# Side-chain changes in an antibody Fv against PilZ

The target is the pilus assembly protein PilZ from Gemmobacter: MLAAVPAVADPRITCRGPEGGHLGAGPACSSLTGLLAGRNVVVTLQLTRDEPQALAGRLIWQTTGGMVSGPIVEVTSADRPLDRRAGERLARGLVQVSDLP

The starting Fv, with heavy (H:) and light (L:) chains each numbered sequentially and distinguished by prefix from target residues, is: VH: QVQLQQPGAELVKPGASVKLSCKASGYTFTDYPMNWVKQRPGQGLEWIGNVYILIDMANYNEKFKNKATLTVDTSSSTAYMQLSSLTSDDSAFYYCVRQNGNKYDYWGQGTLVTVSA VL: EIVMTQAAPSVPVTPGESVSISCRSSKSLYEEGVPISLNWFLQRPGQSPQLLIYRLSNRASGVPDRFSGSGSETAFTLRTSRVEAEDVGVYYCMQHYELPLTFGSGTKLELK

Co-folded model of the target and the binder:
């Protein structure tokens, strides 16, 4: 018998991106997990670009009315390849623009 | 009550620059990205770019990357757009638009920029 | 960049009619498991645009239920049943599937 825990639950986060991408989904996914700690959400982070100078993605999350998709956020660099901090910036931007419960 | 206040008009000379303001009130300024949209009189809408205020990051439509510079002043809850090297093609209404997720739900009244010799 | 096309630049209407306004995208906005990010705005004469529909079919706060949105992949429709005088203006679709955000050219709904 499972007891319901309605007040606090771990988020369920899935992260995906293009095969062979520059950074991979790891850095953004790790940051997103930290940002959503303690929140009762089911969220997918979908990278749409993962290139040396552009990292972009969206969040997709469940609601009682079905799946919802947030806006694209894009992190770019003009003069050098993006590093792992681009994943952090992407994750923070995605949380800012996505009306998560 | 959410409001985005913009000056009604700016008259400027070709080759000059202008800095348009958008003062936000009625909500937490840093919680929502600010977008800017151009509309030539009697014509359609063009997205210029946005600022993700909390992370101090801007995205620009490629068409405007050498024309517009987007900044914010969080202490005054004001977003700014500077337009440079003005020509008659820059004569238009310019709107600031609050972004709430997918909902571009509050629009300023727009600033009419007129570039005239 | 995704081009949004509204083939009809204007639609004359009589109050009480039902009308549909079409919008097409140059690229599919569909992805399995992902809601379509397509919005509709109304700009009444002398006013800034007002959000009507977001994410294909969701009415914004305060928008009458006579407005509905639908569509798939590249073809989208805004419908309003029993048009009222306050529905006059220019209707724009907008995609947020990718940056840059792009708007359709607009469809003016005007009284006969």
């Amino acid at each position: 018998m499972l007891a319901a825990v309605p007040a606090v639950a771990d988020p369920r986060i899935t992260c995906r991106g293009p095969e062979g991408g520059h950074l991979g989904a790891g850095p953004a996914c790790s940051s997103l997990t930290g940002l959503l700690a303690g929140r009762n959400v089911v969220v997918t982070l979908q990278l749409t670009r993962d290139e040396p100078q552009a990292l972009a993605g969206r969040l997709i999350w469940q609601t009682t009315g079905g799946m919802v998709s947030g806006p694209i956020v894009e992190v770019t660099s003009a003069d050098r390849p993006l590093d792992r901090r681009a994943g952090e910036r992407l994750a923070r931007g995605l949380v800012q623009v996505s009306d998560l419960p | 009550q959410v409001q985005l206040q913009q000056p009604g008009a700016e008259l400027v000379k070709p080759g000059a620059s202008v800095k348009l303001s958008c003062k936000a009130s009625g909500y937490t300024f840093t919680d929502y990205p600010m977008n800017w949209v151009k509309q030539r009189p009697g014509q359609g809408l063009e997205w210029i770019g946005n600022v993700y205020i909390l992370i101090d990051m801007a995205n620009y439509n490629e068409k405007f990357k050498n024309k517009a510079t987007l900044t914010v002043d969080t202490s005054s809850s004001t977003a700014y757009m500077q337009l440079s090297s003005l020509t008659s093609d820059d004569s238009a209404f310019y709107y600031c638009v609050r972004q709430n997720g997918n909902k571009y739900d509050y629009w300023g009244q727009g600033t009419l920029v007129t570039v005239s010799a | 960049e995704i081009v949004m096309t509204q083939a009809a630049p204007s639609v004359p209407v009589t109050p009480g009619e039902s009308v549909s306004i079409s919008c097409r995208s140059s690229k599919s906005l569909y992805e399995e498991g992902v809601p379509i990010s397509l919005n509709w705005f109304l700009q009444r004469p002398g006013q800034s645009p007002q959000l009507l529909i977001y994410r294909l079919s969701n009415r914004a706060s305060g928008v009458p239920d006579r407005f509905s949105g639908s569509g798939s992949e590249t073809a989208f429709t805004l419908r309003t049943s029993r048009v009222e005088a306050e529905d006059v203006g220019v209707y724009y679709c907008m995609q947020h599937y990718e940056l840059p955000l792009t708007f359709g050219s607009g469809t003016k709904l005007e009284l006969k």

All structures and effects described here are a structural model's predictions, plausible but never measured.

## 1. H:I53->V + L:G33->M

With H:I53->V + L:G33->M, predicted binding is weaker than for the starting design. H:I53 in CDR-H2 only grazes Q96, while L:G33 in CDR-L1 brushes I60 and M67. The mutant cannot be placed reliably on the target. Methionine may crowd a site suited to glycine, but the shortened H:53 could also be responsible.

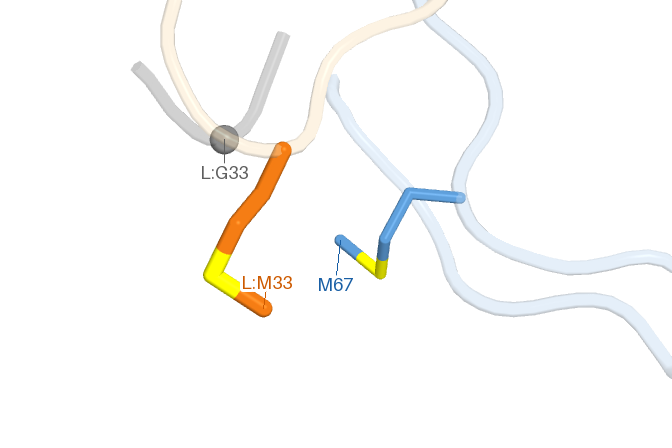
L:G33->M beside M67, with the old side chain gray, the new one orange and target residues blue. Here and below, any dashes link polar atoms that lie close in one sampled model; the text goes by what most predictions agree on, which may be fewer bonds.

## 2. H:P33->G + H:Y52->N

The mutant H:P33->G + H:Y52->N scores below the starting design. H:P33 in CDR-H1 rests against the helical residues Q96 and V97. H:Y52 in CDR-H2 hydrogen-bonds to the I72 backbone and covers V73 and V97. The model finds no dependable arrangement without these rings, perhaps because both replacements remove nonpolar surface around V97.

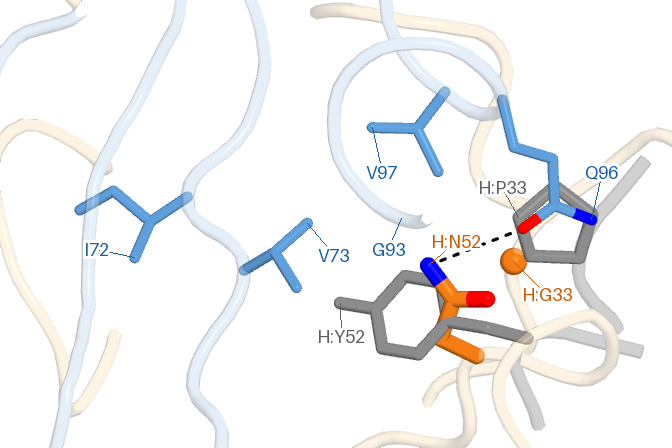
H:Y52->N and H:P33->G with I72, V73, Q96 and V97.

## 3. H:L54->Y + L:G33->S

For H:L54->Y + L:G33->S, the predicted effect is negative relative to the start. H:L54 in CDR-H2 skims Q96, and L:G33 is similarly peripheral. The mutant's placement is uncertain, and such faint original contacts do not explain the loss. Both L:G33 replacements accompany a decline, but neither is tested alone.

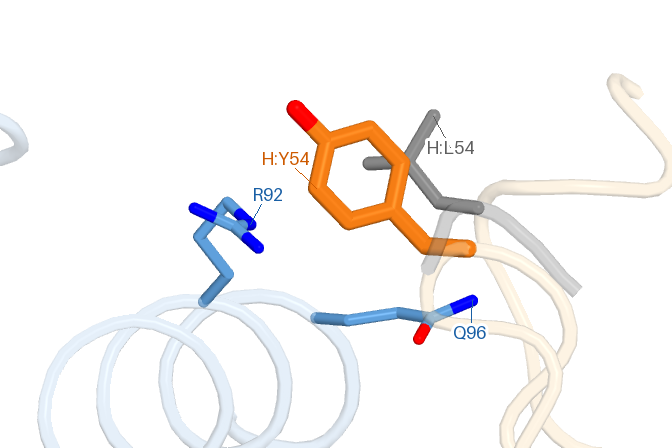
H:L54->Y near R92 and Q96.

## 4. H:Y32->P

H:Y32->P makes the Fv less likely to bind, by the model, than the starting design. The CDR-H1 tyrosine has only marginal contact with Q96, yet the mutant yields no trustworthy complex. Proline restricts the backbone and removes its NH, so a second one next to H:P33 may distort the loop.

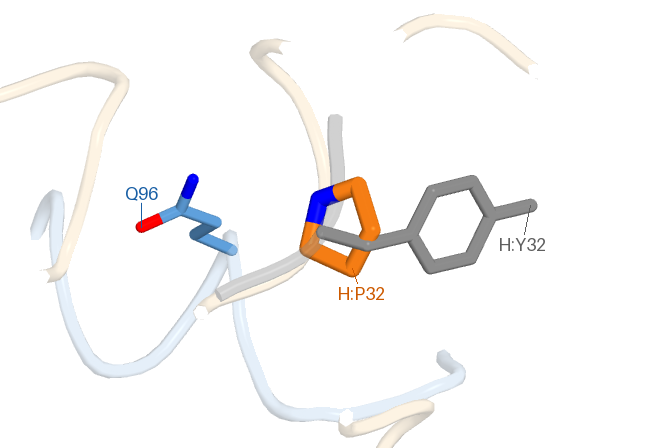
H:Y32->P near Q96, overlaid on the earlier design's pose.

## 5. L:I36->V

After L:I36->V, predicted binding is much stronger, and this mutant becomes the best design so far. Neither side chain makes a persistent target contact from this CDR-L1 position. Elsewhere, the backbones of H:D31 and H:I55 gain hydrogen bonds to Q96 and R89 respectively, and H:I55 also settles against R89. L:E31 loses its hydrogen bond to Q46, and L:P35 leaves M67 and V68. Removing one methyl group seems to act indirectly, perhaps letting the Fv sit better against the helix.

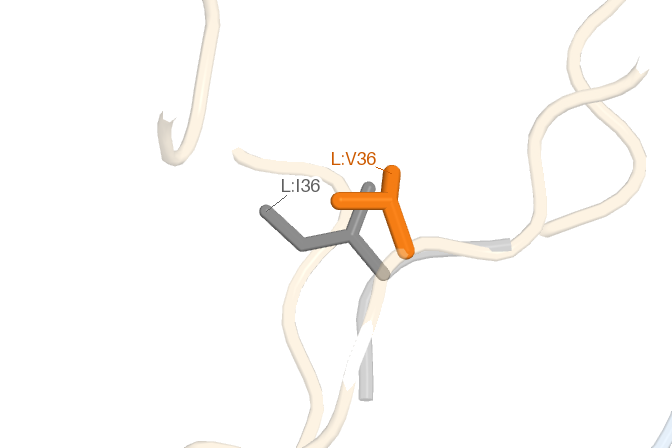
L:I36->V, with no target residue close enough to draw.

## 6. H:M57->W

H:M57->W scores far below the best design so far. The CDR-H2 methionine lies along the strand residues V75 and T76, whereas the tryptophan mutant has no convincing docked position. A slender, flexible chain can adapt to a strand's surface in ways that a broad, rigid indole probably cannot.

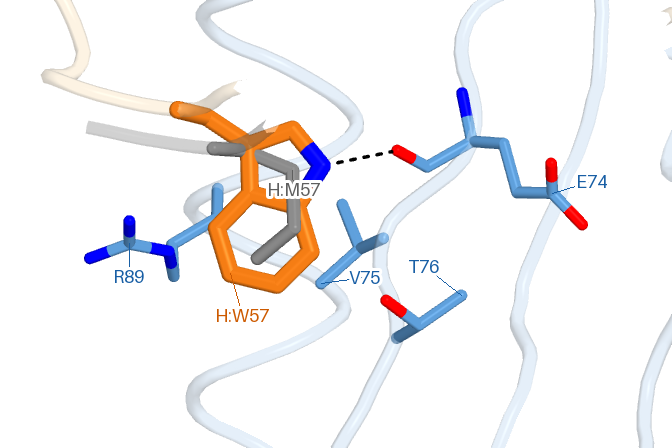
H:M57->W with E74, V75, T76 and R89.

## 7. H:Q99->W + L:E98->W

The predicted effect of H:Q99->W + L:E98->W is strongly negative against the best design so far. H:Q99 in CDR-H3 lightly contacts P71 and V97, and L:E98 in CDR-L3 just reaches R58 and I72. The model cannot settle on a complex. Either tryptophan may be too large, and the second also removes a negative charge near R58.

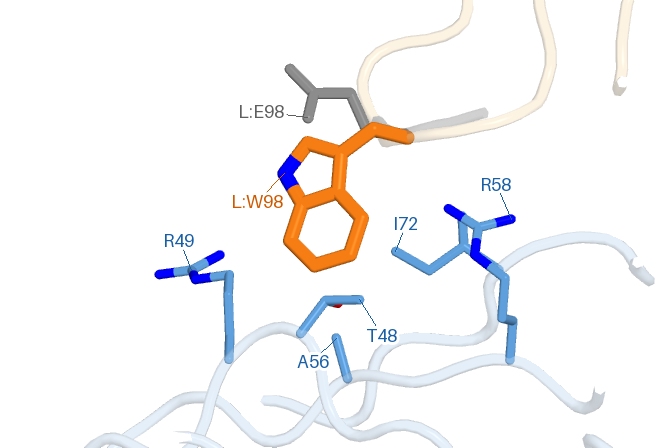
L:E98->W near R58 and I72, overlaid on the earlier design's pose.

## 8. H:T30->I + L:L99->F

H:T30->I + L:L99->F scores above the best design so far, and both mutations carry forward. H:30 in CDR-H1 keeps its hydrogen bond to Q96, which uses the backbone and so needs no threonine hydroxyl. In CDR-L3, phenylalanine covers I72 and E74 as leucine does. H:N102 gains contact with P71, while H:M57 loses T76. These small shifts do not reveal which mutation helps.

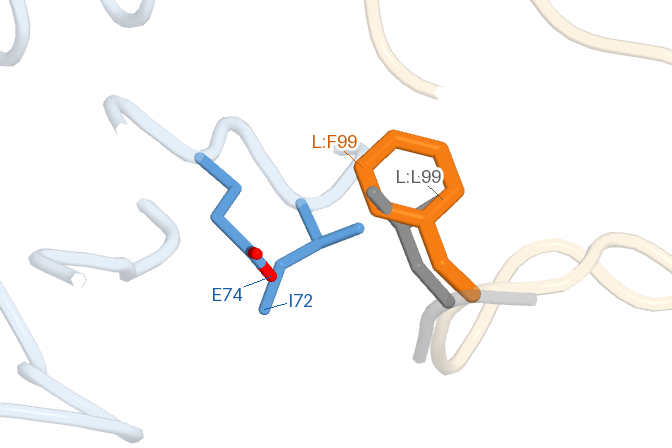
L:L99->F against I72 and E74.

## 9. H:D31->P + L:E31->Q

With H:D31->P + L:E31->Q, predicted binding is essentially unchanged, so the best design so far stands. Both H:I30 and H:31 lose their backbone hydrogen bonds to Q96. In CDR-L1, neutral glutamine gives up the salt bridge to R58 but lies against R58 and I60. H:M57 regains T76, and H:N102 leaves P71. The lost polar bonds appear dispensable here, unless other changes offset them.

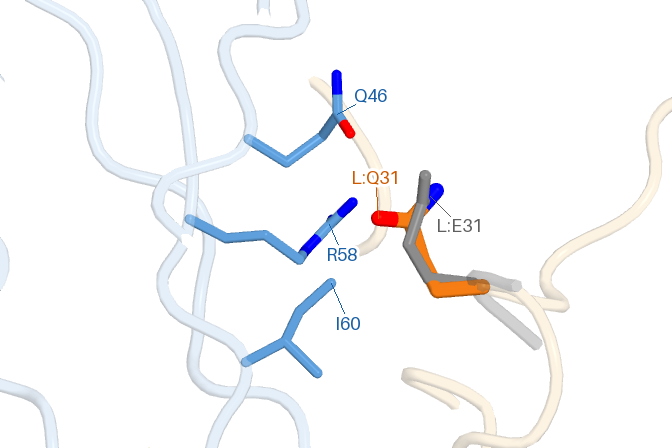
L:E31->Q with Q46, R58 and I60.

## 10. H:G101->A + H:K103->R

The CDR-H3 mutant H:G101->A + H:K103->R is more likely to bind, by the model, and becomes the best design so far. Lysine has no lasting target contact, but arginine forms a salt bridge with D99 in a target loop. Alanine retains glycine's light contact with P71 and V97 and also brushes D99, while L:V34 leaves I60. Arginine's reach and broad charged group offer a plausible explanation, although alanine may contribute by stiffening CDR-H3.

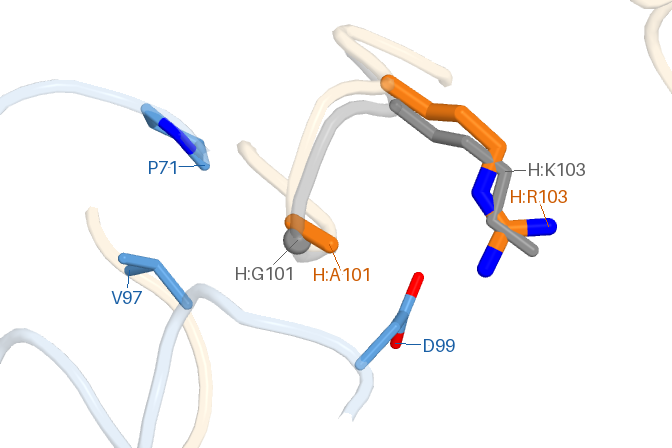
H:G101->A and H:K103->R with P71, V97 and D99.

## 11. H:I55->T + L:R55->S

Predicted binding is much weaker for H:I55->T + L:R55->S than for the best design so far. H:I55 in CDR-H2 nestles against R89, R92 and G93 on the helix, with a backbone hydrogen bond to R89. L:R55 in CDR-L2 leans on V68. No reliable complex emerges, possibly because the smaller hydroxyl-bearing residues leave one or both surfaces poorly covered.

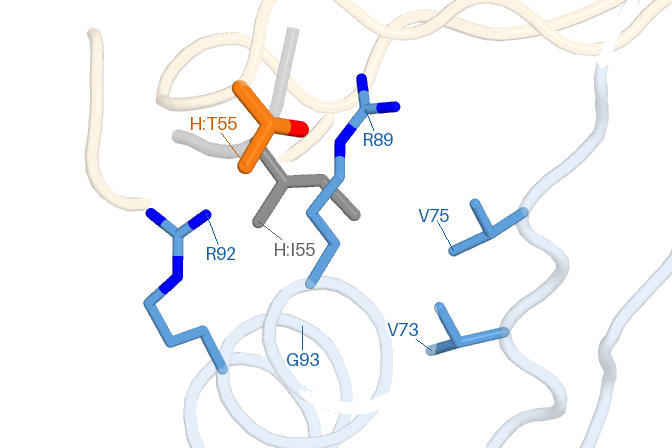
H:I55->T near R89, R92 and G93, overlaid on the earlier design's pose.

## 12. H:P33->N + H:M57->F

The mutant H:P33->N + H:M57->F scores well below the best design so far. H:P33 meets V97 and H:M57 meets V75, both nonpolar pairings, and the mutant's position is unresolved. Asparagine is a poor chemical match for valine, while phenylalanine may repeat tryptophan's difficulty at H:57. Their effects cannot be separated.

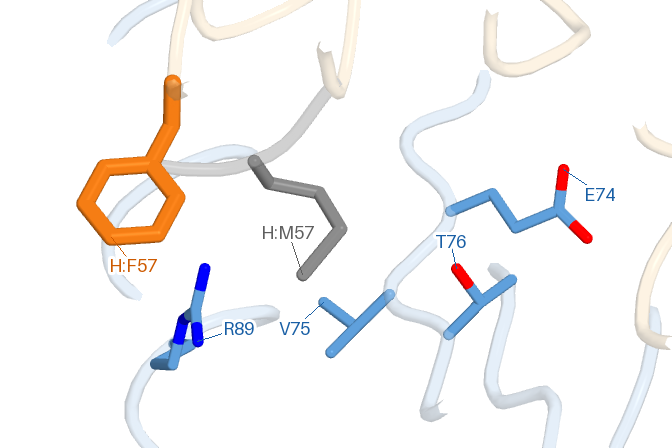
H:M57->F with E74, V75, T76 and R89.

## 13. H:D31->S + H:P33->T

H:D31->S + H:P33->T is far less likely to bind, by the model, than the best design so far. Serine preserves the backbone hydrogen bond to Q96, but threonine only grazes V97, where proline sits snugly. Contacts between H:I55 and R89, H:N102 and P71, and L:E31 and R58 diminish. H:N102 gains a hydrogen bond to the S69 backbone, and L:V34 regains I60. Losing proline is the likelier cause, since all three of its replacements accompany declines, though always with another mutation.

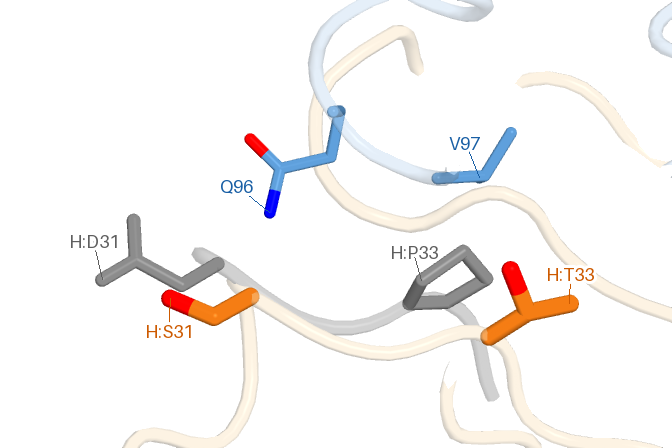
H:P33->T and H:D31->S beside Q96 and V97.

## 14. H:Y52->R + L:R55->Q

For H:Y52->R + L:R55->Q, the predicted effect is sharply negative against the best design so far. The mutant has no credible placement. Arginine brings charge where tyrosine covers V73 and V97 and bonds to the I72 backbone, and glutamine shortens the side chain that meets V68. As with the earlier replacements at these positions, either could be responsible.

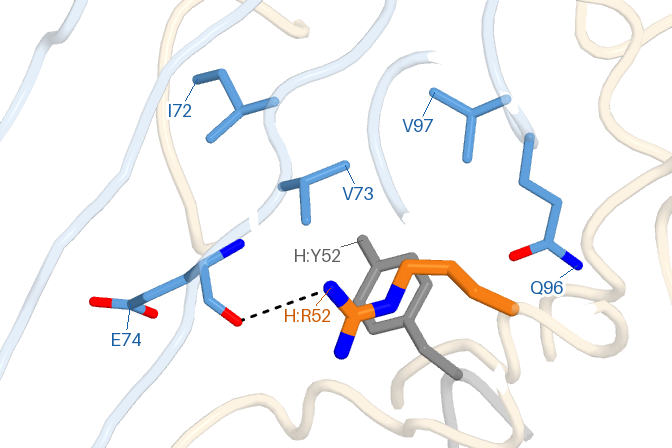
H:Y52->R with I72, V73 and V97.

## 15. L:F99->L

The reversion L:F99->L scores level with the best design so far, which retains phenylalanine. Both residues cover I72 and E74, and L:V34 regains I60. An aromatic ring therefore seems unnecessary here. This hints that H:T30->I matters more in the eighth mutant, although the background has since changed.

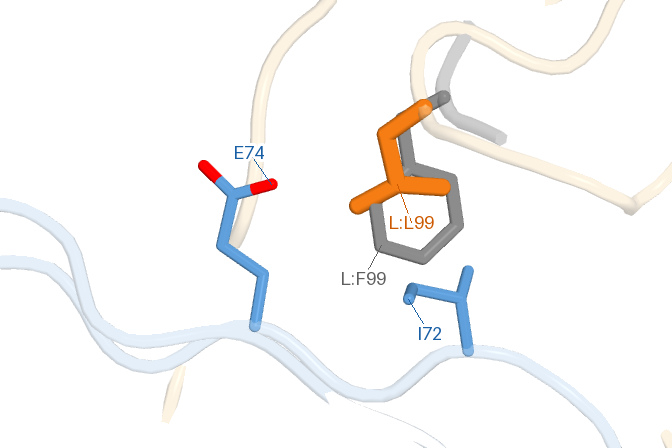
L:F99->L against I72 and E74.

## What PilZ wants from a binder

The best design overall carries H:T30->I + H:G101->A + H:K103->R + L:I36->V + L:L99->F, and its predicted binding is much stronger than at the start: VH: QVQLQQPGAELVKPGASVKLSCKASGYTFIDYPMNWVKQRPGQGLEWIGNVYILIDMANYNEKFKNKATLTVDTSSSTAYMQLSSLTSDDSAFYYCVRQNANRYDYWGQGTLVTVSA VL: EIVMTQAAPSVPVTPGESVSISCRSSKSLYEEGVPVSLNWFLQRPGQSPQLLIYRLSNRASGVPDRFSGSGSETAFTLRTSRVEAEDVGVYYCMQHYEFPLTFGSGTKLELK

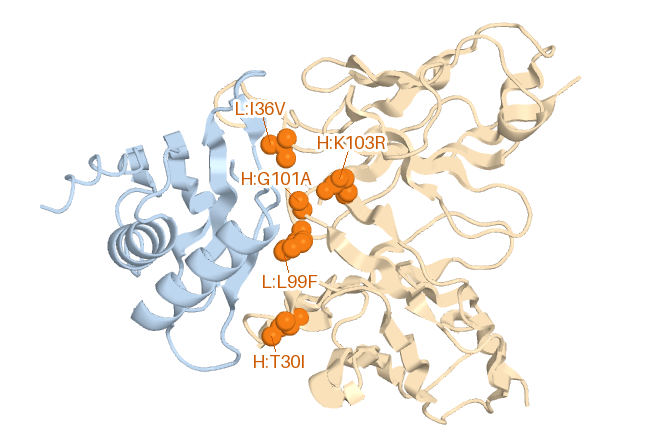
The final complex, with the target pale blue, the binder pale orange and side chains that differ from the start as orange spheres.

The predictions favor close nonpolar coverage of the helix and neighboring strand: proline at H:33 against V97, tyrosine at H:52 over V73 and V97, isoleucine at H:55 beside R89, R92 and G93, and flexible methionine at H:57 on V75. Backbone hydrogen bonds to Q96, R89, I72 and E74 supplement this surface.

They also favor arginine at H:103 facing D99, together with alanine at H:101, and isoleucine at H:30. Valine at L:36, which meets R58 in the final complex, gives the clearest single gain. L:99 accepts leucine or phenylalanine. L:E31 and L:E32 pair with R58 and R16, although the former charge appears negotiable.

The model disfavors tryptophan at H:57 and proline at H:32. Evidence from paired mutations also cautions against replacing H:P33 or H:Y52, shortening H:I55 or L:R55, and adding bulk at lightly contacting positions.